Side-chain edits in a minibinder against a CheY-like chemotaxis protein

The target was a CheY-like chemotaxis protein from Flavobacteriaceae.

Target sequence: MENQPQKFKIIIIDDDYLTTMLHHKKLVQNEMTPVTPIIFNDPREALTYFSHCCTSKTTYIILLDLEMPYLNGIELLRRLKRLKKKIKTLDFFVFILSSVIDSTVIKSLREYPEVRGYYNKPFSDNHCSHLKNKIHAFKNNDESVNTGFLLNG

Starting minibinder sequence: SEEAERQFRRLRREFDRLQRRYRRRHGRRFPTSEVARQPPGSSDDPDVQEFDRIQRELYRLLFGRPLQ

Structure prediction before any mutation:
Amino acid sequence: MENQPQKFKIIIIDDDYLTTMLHHKKLVQNEMTPVTPIIFNDPREALTYFSHCCTSKTTYIILLDLEMPYLNGIELLRRLKRLKKKIKTLDFFVFILSSVIDSTVIKSLREYPEVRGYYNKPFSDNHCSHLKNKIHAFKNNDESVNTGFLLNG
Amino acid sequence: SEEAERQFRRLRREFDRLQRRYRRRHGRRFPTSEVARQPPGSSDDPDVQEFDRIQRELYRLLFGRPLQ
Repeated sequence: MENQPQKFKIIIIDDDYLTTMLHHKKLVQNEMTPVTPIIFNDPREALTYFSHCCTSKTTYIILLDLEMPYLNGIELLRRLKRLKKKIKTLDFFVFILSSVIDSTVIKSLREYPEVRGYYNKPFSDNHCSHLKNKIHAFKNNDESVNTGFLLNG
Repeated sequence: SEEAERQFRRLRREFDRLQRRYRRRHGRRFPTSEVARQPPGSSDDPDVQEFDRIQRELYRLLFGRPLQ
């Protein structure tokens, strides 16, 4: 059976609706890929989406805020990792957005190989450039490419 | 521009008021993502109608075009 082309969708998980619209604008300004991002202001809705709506041949690029009041972003990552073990076709990479650089938090994220970047807010053109390069590498199946993990601006 | 920043702050205040009012009446947050994915004008709920207006104005402010 022939391989199908990989599709990529951007997911934004952040409880602050207006901030998600600023992220959306930044993505458009940087000519990120043509799909309008899917926005979840409640992380539990994101989990439901991945449980029921994910398709084979789609790789999800998740911009994840850690500073959400009702569900810890690390706990969300843990749940997504468990879901990936149950759903073999679920494929995703995570890029953290946070106002804080905390070395303890960053070290804990090493347990999650799906996390490929940590962006200090605000979401910037430099972050978009890094993200674009990562998505390009994913599209070309170039897993040997290592670029910076922590970007302050 | 300064005018755009002023309009953004106004829309943020309006949305914050909607959230507080909704939370007081329903005991939970306004279901923003779910509502945002539905067609504008598809609901008779006054809170959804107010959100639709805020979303439309915010989209025009940020992208310079009407939503949809």

All structures described here were computed rather than measured, so every effect on binding is a prediction.

1. Under R37->Y, F51->H, Q55->M and L62->I, predicted affinity for the target fell sharply. In the starting design, F51 and L62 on the binder's third helix had rested against target Y17 and against M21 and K25, respectively. Binder Q55 had only grazed Y17, and R37, on the second helix, had only grazed I39, F40 and E45. The variant could not be placed reliably on the target, and no single edit could be blamed.

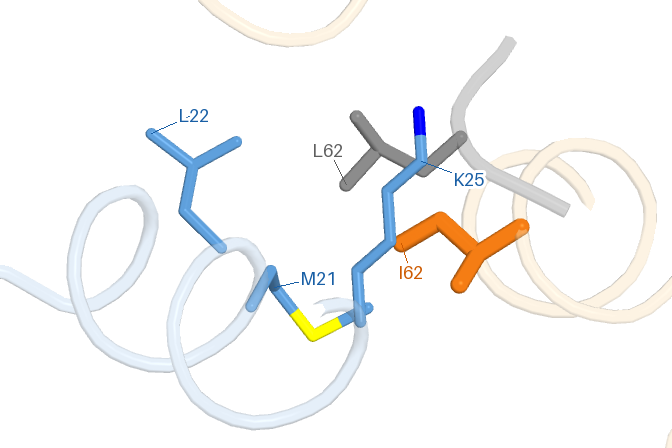
L62->I beside target M21, L22 and K25, with the old side chain in gray, the new one in orange and target residues in blue. The close-ups each come from a single predicted structure, whose polar contacts are dashed; some don't hold up in repeat predictions, and the text doesn't count them.

2. With L58->E and L62->V, the binder was expected to bind much worse. Together these third-helix leucines had covered target Y17, M21 and K25. No dependable complex emerged for the variant. A carboxylate at 58 would be costly to bury against tyrosine and methionine, and valine at 62 has less reach than leucine, so either edit may have disrupted the nonpolar contact.

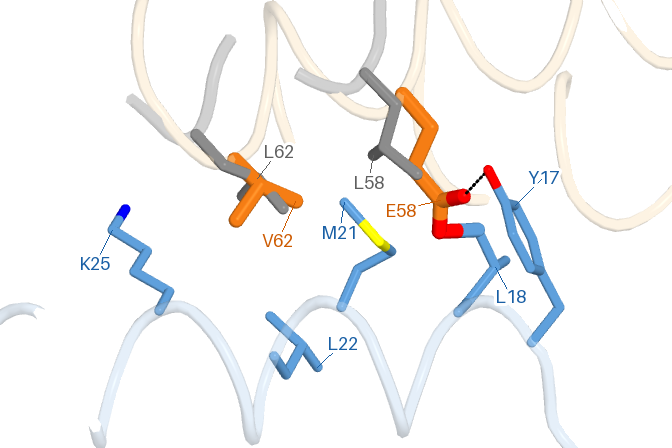
L58->E and L62->V with target Y17, L18, M21, L22 and K25.

3. The S33->A variant performed worse in the predictions than the working design. S33, on the binder's second helix, had made hydrogen bonds to both the side chain and the backbone of target N41, a loop residue. Alanine has no hydroxyl to make them, which may have mattered in this version of the interface, although the variant's placement was too uncertain to confirm it.

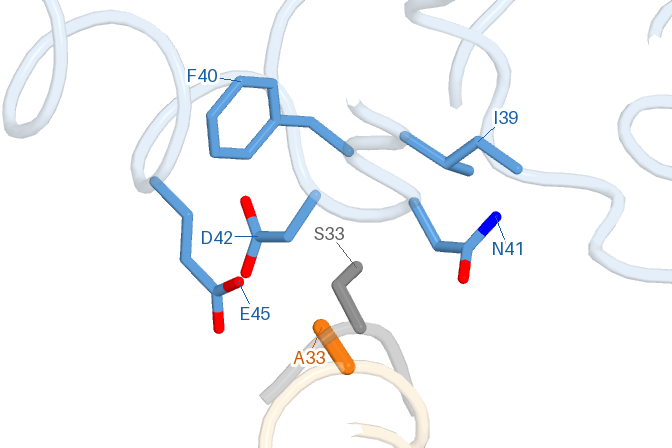
S33->A near target N41, D42 and E45.

4. Under L58->S and F63->I, computed affinity dropped steeply. Binder L58 had lain against target Y17 and M21, while F63, at the end of the third helix, had spread across H24, K25 and V28. Both replacements were smaller, and serine was also polar. Reduced coverage of the target helix was a plausible cause, but the model settled on no reliable arrangement and the two effects could not be separated.

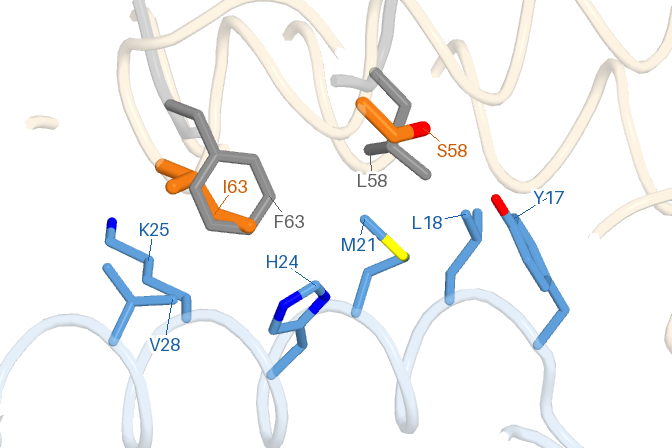
L58->S and F63->I with target Y17, M21, H24, K25 and V28.

5. When H26->L and R65->K were made, the binder was predicted to bind better, and both edits entered the working design. Neither position, one on the first helix and the other in the tail, touched the target consistently before or after. Elsewhere, binder Q55 gained a hydrogen bond to target Y17. The effect was presumably indirect, as the contacts did not show how either edit produced it.

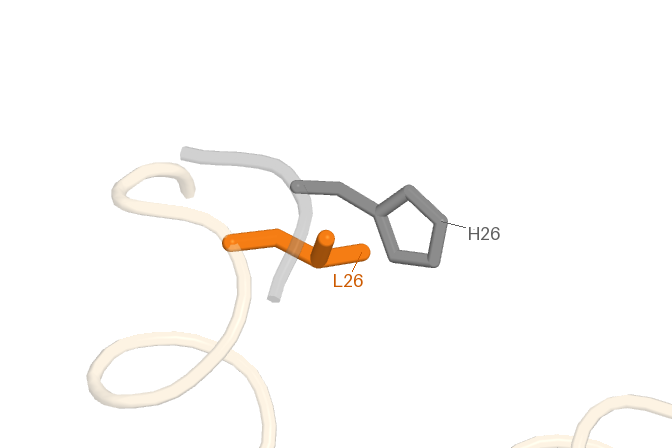
H26->L, with no target residue close enough to be drawn.

6. Against the target, the R12->N variant was modelled to perform far worse than the working design. From the binder's first helix, R12 had formed a salt bridge with target D16, leaned on L18 and made a hydrogen bond to T19. Asparagine is polar but short and neutral, so it probably could not serve all three partners. The variant had no well-defined position on the target.

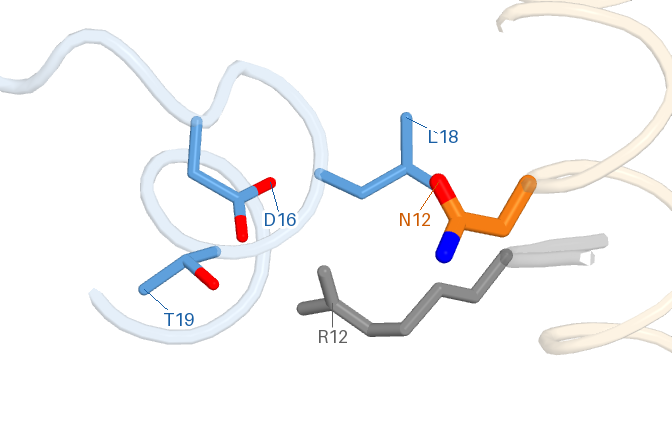
R12->N with target D16, L18 and T19.

7. Under Q55->R, predicted affinity rose greatly, and the edit was carried forward. On the binder's third helix, the glutamine's hydrogen bond to target Y17 gave way to an arginine lying against that tyrosine. Binder Y59, one turn along, also came into contact with target M21. Arginine's long chain and flat, charged tip suit an aromatic neighbour, which suggested that covering Y17 was worth more than the former hydrogen bond.

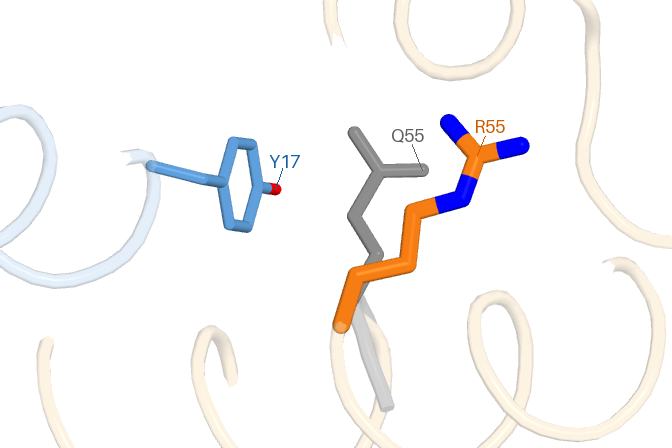
Q55->R beside target Y17.

8. With R29->P and S33->A, the binder was expected to bind about equally well, and the working design was left unchanged. Binder R29, in the loop after the first helix, had rested on target P69 and Y70, whereas proline only brushed Y70. Binder S33 by now touched target N41 and made its hydrogen bond to E45; alanine lost that bond but fitted against N41 and D42. This new fit may explain why alanine was tolerated here, unlike in design 3, though the proline could also have contributed.

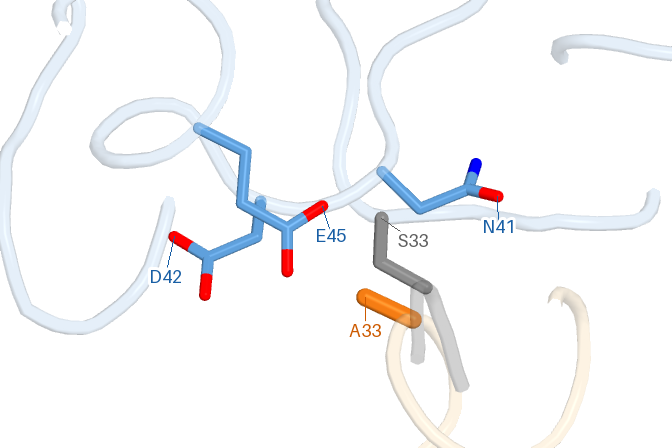
S33->A with target N41, D42 and E45.

9. The variant carrying R37->M and L61->Q performed worse than the working design in the predictions. Binder R37 had come to form a salt bridge with target E45, while methionine merely skimmed F40. Glutamine at 61 gave up the leucine's marginal contact with target K25. Elsewhere, binder F15 and T32 gained contacts with Y17 and N41, but L58 and S33 lost theirs with the same residues, and binder R29 approached the like-charged target R44. The lost salt bridge was a likely contributor, although it was not tested alone.

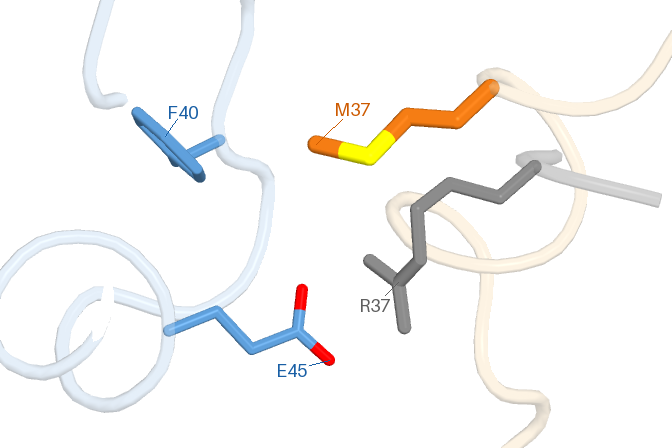
R37->M with target F40 and E45.

10. Under R55->E and F63->P, modelled affinity declined severely. Binder R55 had lain against target Y17, and F63 against M21, H24 and K25. Glutamate reversed the charge beside the tyrosine and shortened the side chain, while proline removed an aromatic ring and could have distorted the end of the third helix. Either might have caused the loss, and no trustworthy complex was obtained.

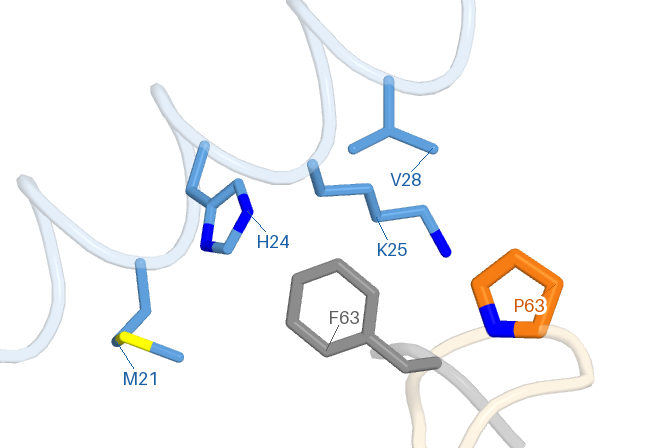
F63->P with target M21, H24, K25 and V28, the variant being laid onto the earlier design's pose.

11. When F8->Y, F15->Y, S42->Q and Y59->H were made together, the binder was predicted to bind better, and all four edits joined the working design. On the first helix, Y8 kept the phenylalanine's contacts with target L18 and L22, and Y15 touched Y17 as well as L18. Binder position 42, in a loop, still had no lasting contact with the target, and H59 lost the tyrosine's contact with M21. Binder T32 gained target N41, and L62 gained L22. A closer overall fit may have been responsible, but no one edit could be credited.

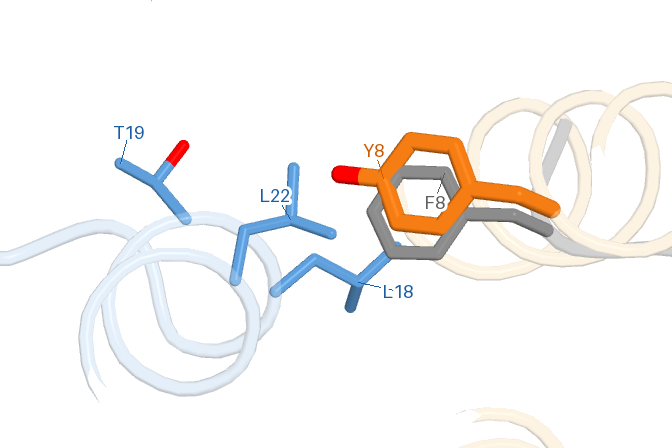
F8->Y with target L18, T19 and L22.

12. The variant with F51->Y and L62->I was computed to perform far worse than the working design. Binder F51 had met target Y17, and L62 had nestled among M21, L22 and K25. Both edits were chemically modest, one adding a hydroxyl and the other moving a branch toward the backbone, yet the binder's position became indeterminate. At least one of these sites therefore seemed sensitive to the exact form of its side chain.

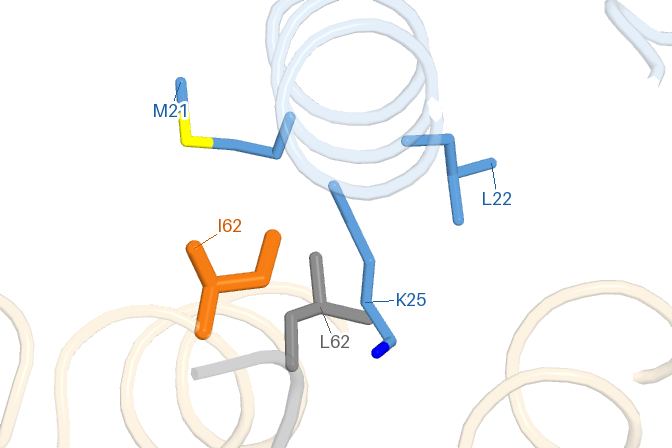
L62->I with target M21, L22 and K25.

13. Under R12->M, predicted affinity went down by a wide margin, and no convincing complex formed. Methionine could in principle imitate the arginine's nonpolar contact with target L18, but not its salt bridge with D16 or its hydrogen bond to T19. Read alongside design 6, this suggested that neither polarity nor length alone was enough, and that the site needed a long side chain ending in a positive, hydrogen-bonding group.

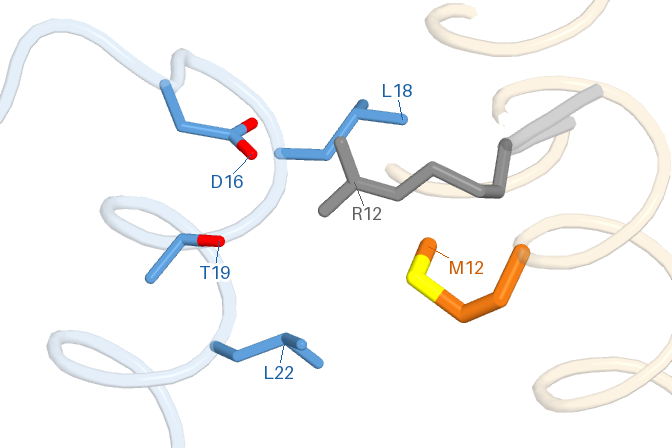
R12->M with target D16, L18, T19 and L22.

14. With F51->W, the binder was expected to bind much worse. The tryptophan still lay against target Y17, as the phenylalanine had, but binder Y15 lost its own contact with that residue. Several binder side chains converged on Y17, and the larger ring may have disturbed their shared fit. Keeping an aromatic contact at 51 was evidently not sufficient in the model.

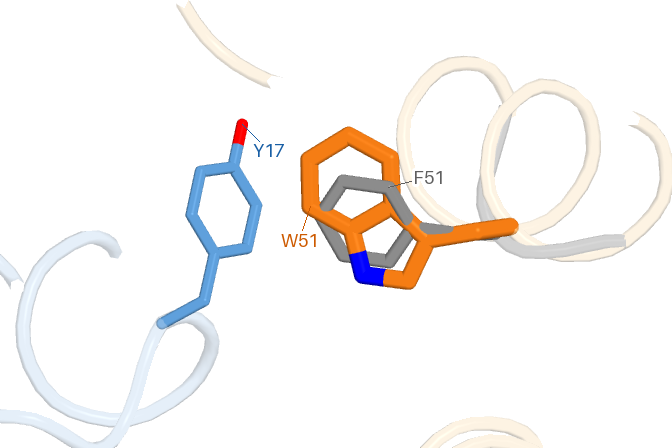
F51->W beside target Y17.

15. Against the target, the F63->Q variant was predicted to perform far worse than the working design. The binder's phenylalanine had rested against target H24 and K25, whereas glutamine only grazed K25. Although those target residues are polar, a histidine ring and the hydrocarbon stem of a lysine offer good surfaces for an aromatic group. The flexible amide probably could not replace that broad contact.

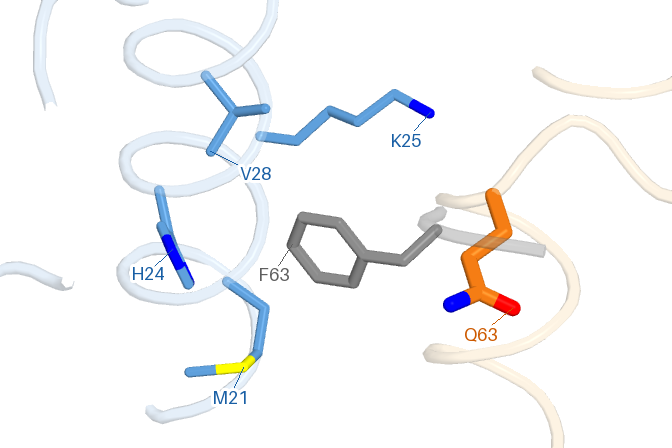
F63->Q with target M21, H24, K25 and V28.

16. Under R29->L, A36->V, F51->L and L62->F, computed affinity fell heavily. Binder R29 had touched target P69 and Y70, A36 and F51 had both adjoined Y17, and L62 had met M21, L22 and K25. The edits added bulk at 36 and 62, removed a ring at 51 and removed a charge at 29. Crowding or poorer shape matching was plausible, but with four edits and no reliable placement the cause remained open.

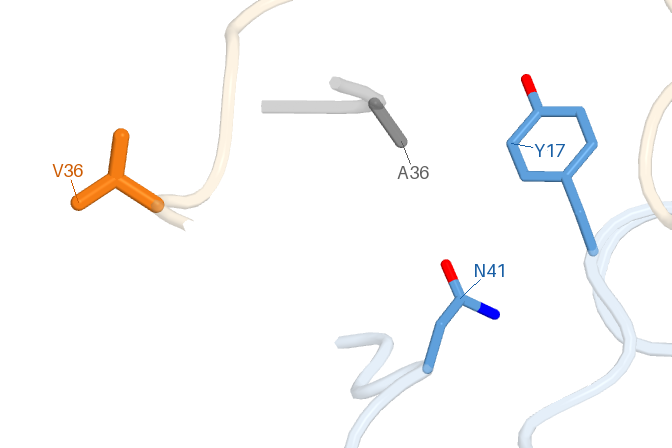
A36->V with target Y17 and N41, the variant being laid onto the earlier design's pose.

17. When Y15->F and S33->A were made, the binder was predicted to bind about as well as before, and neither edit was retained. Binder F15 kept the tyrosine's contacts with target Y17 and L18, suggesting that the ring mattered more than the hydroxyl. As in design 8, binder A33 gave up the hydrogen bond to target E45 and sat against N41 and D42.

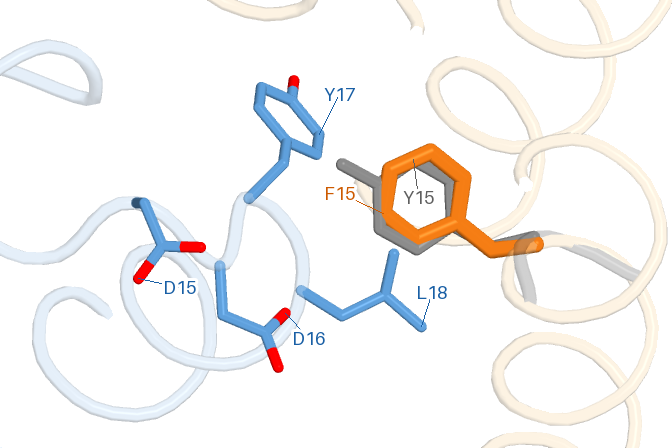
Y15->F with target D15, D16, Y17 and L18.

18. The S33->T variant performed worse in the predictions than the working design. Binder S33 had touched target N41 and made a hydrogen bond to E45; threonine stayed against E45 but lost both the bond and the N41 contact. Since alanine had also lacked the bond in designs 8 and 17 without a net loss, the likelier difficulty was fitting threonine's branched side chain beside the target loop.

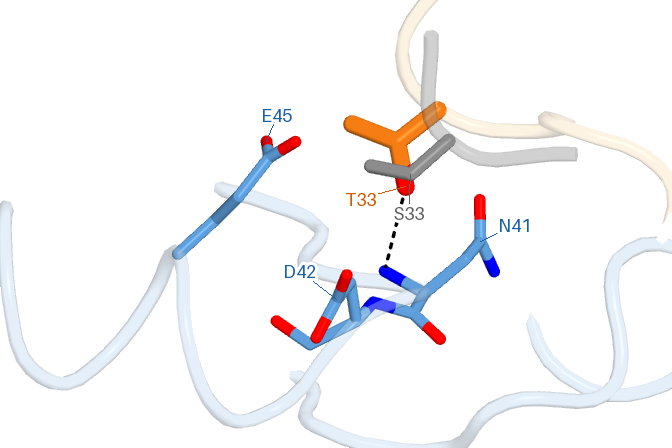
S33->T with target N41, D42 and E45.

The best design overall was design 11, which carried F8->Y, F15->Y, H26->L, S42->Q, Q55->R, Y59->H and R65->K. It was predicted to bind far better than the starting design, with a confidently modelled interface.

Final minibinder sequence: SEEAERQYRRLRREYDRLQRRYRRRLGRRFPTSEVARQPPGQSDDPDVQEFDRIRRELHRLLFGKPLQ

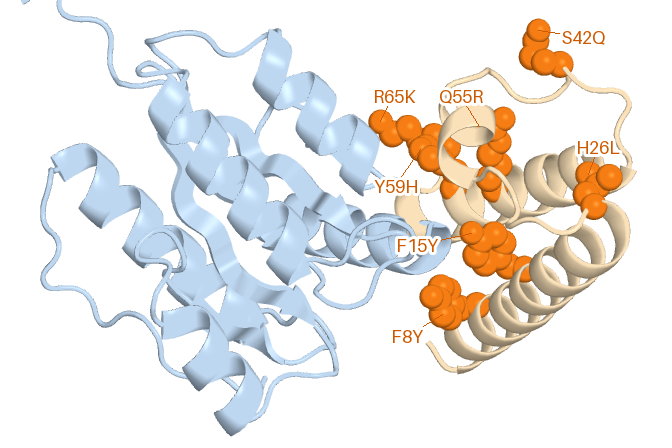
The whole final complex, with the target in pale blue, the binder in pale orange and the side chains that differ from the start as orange spheres.

The predictions favored a binder that closely covered the target helix running from Y17 to V28. Target Y17 was the centre, surrounded by binder Y15, T32, A36, F51, R55 and L58. Arginine was preferred to glutamine at 55, and phenylalanine to tryptophan at 51. Along the same helix, aromatic rings at binder 8 and 15 covered target L18, leucines at 58 and 62 covered M21, and F63 lay against H24 and K25. Every variant that replaced either leucine fared far worse, although always in company with other edits.

Around this largely nonpolar core, the predictions strongly favored R12 opposite target D16 and T19, and more tentatively R37 opposite E45. Binder 33 suited a small, unbranched side chain, with serine safest and alanine tolerated only in later, paired edits, while the contact of binder R29 with target P69 and Y70 appeared less demanding. The changes to avoid were removing the arginine at 12, enlarging the ring at 51, exchanging the ring at 63 for a polar group and introducing a branch at 33.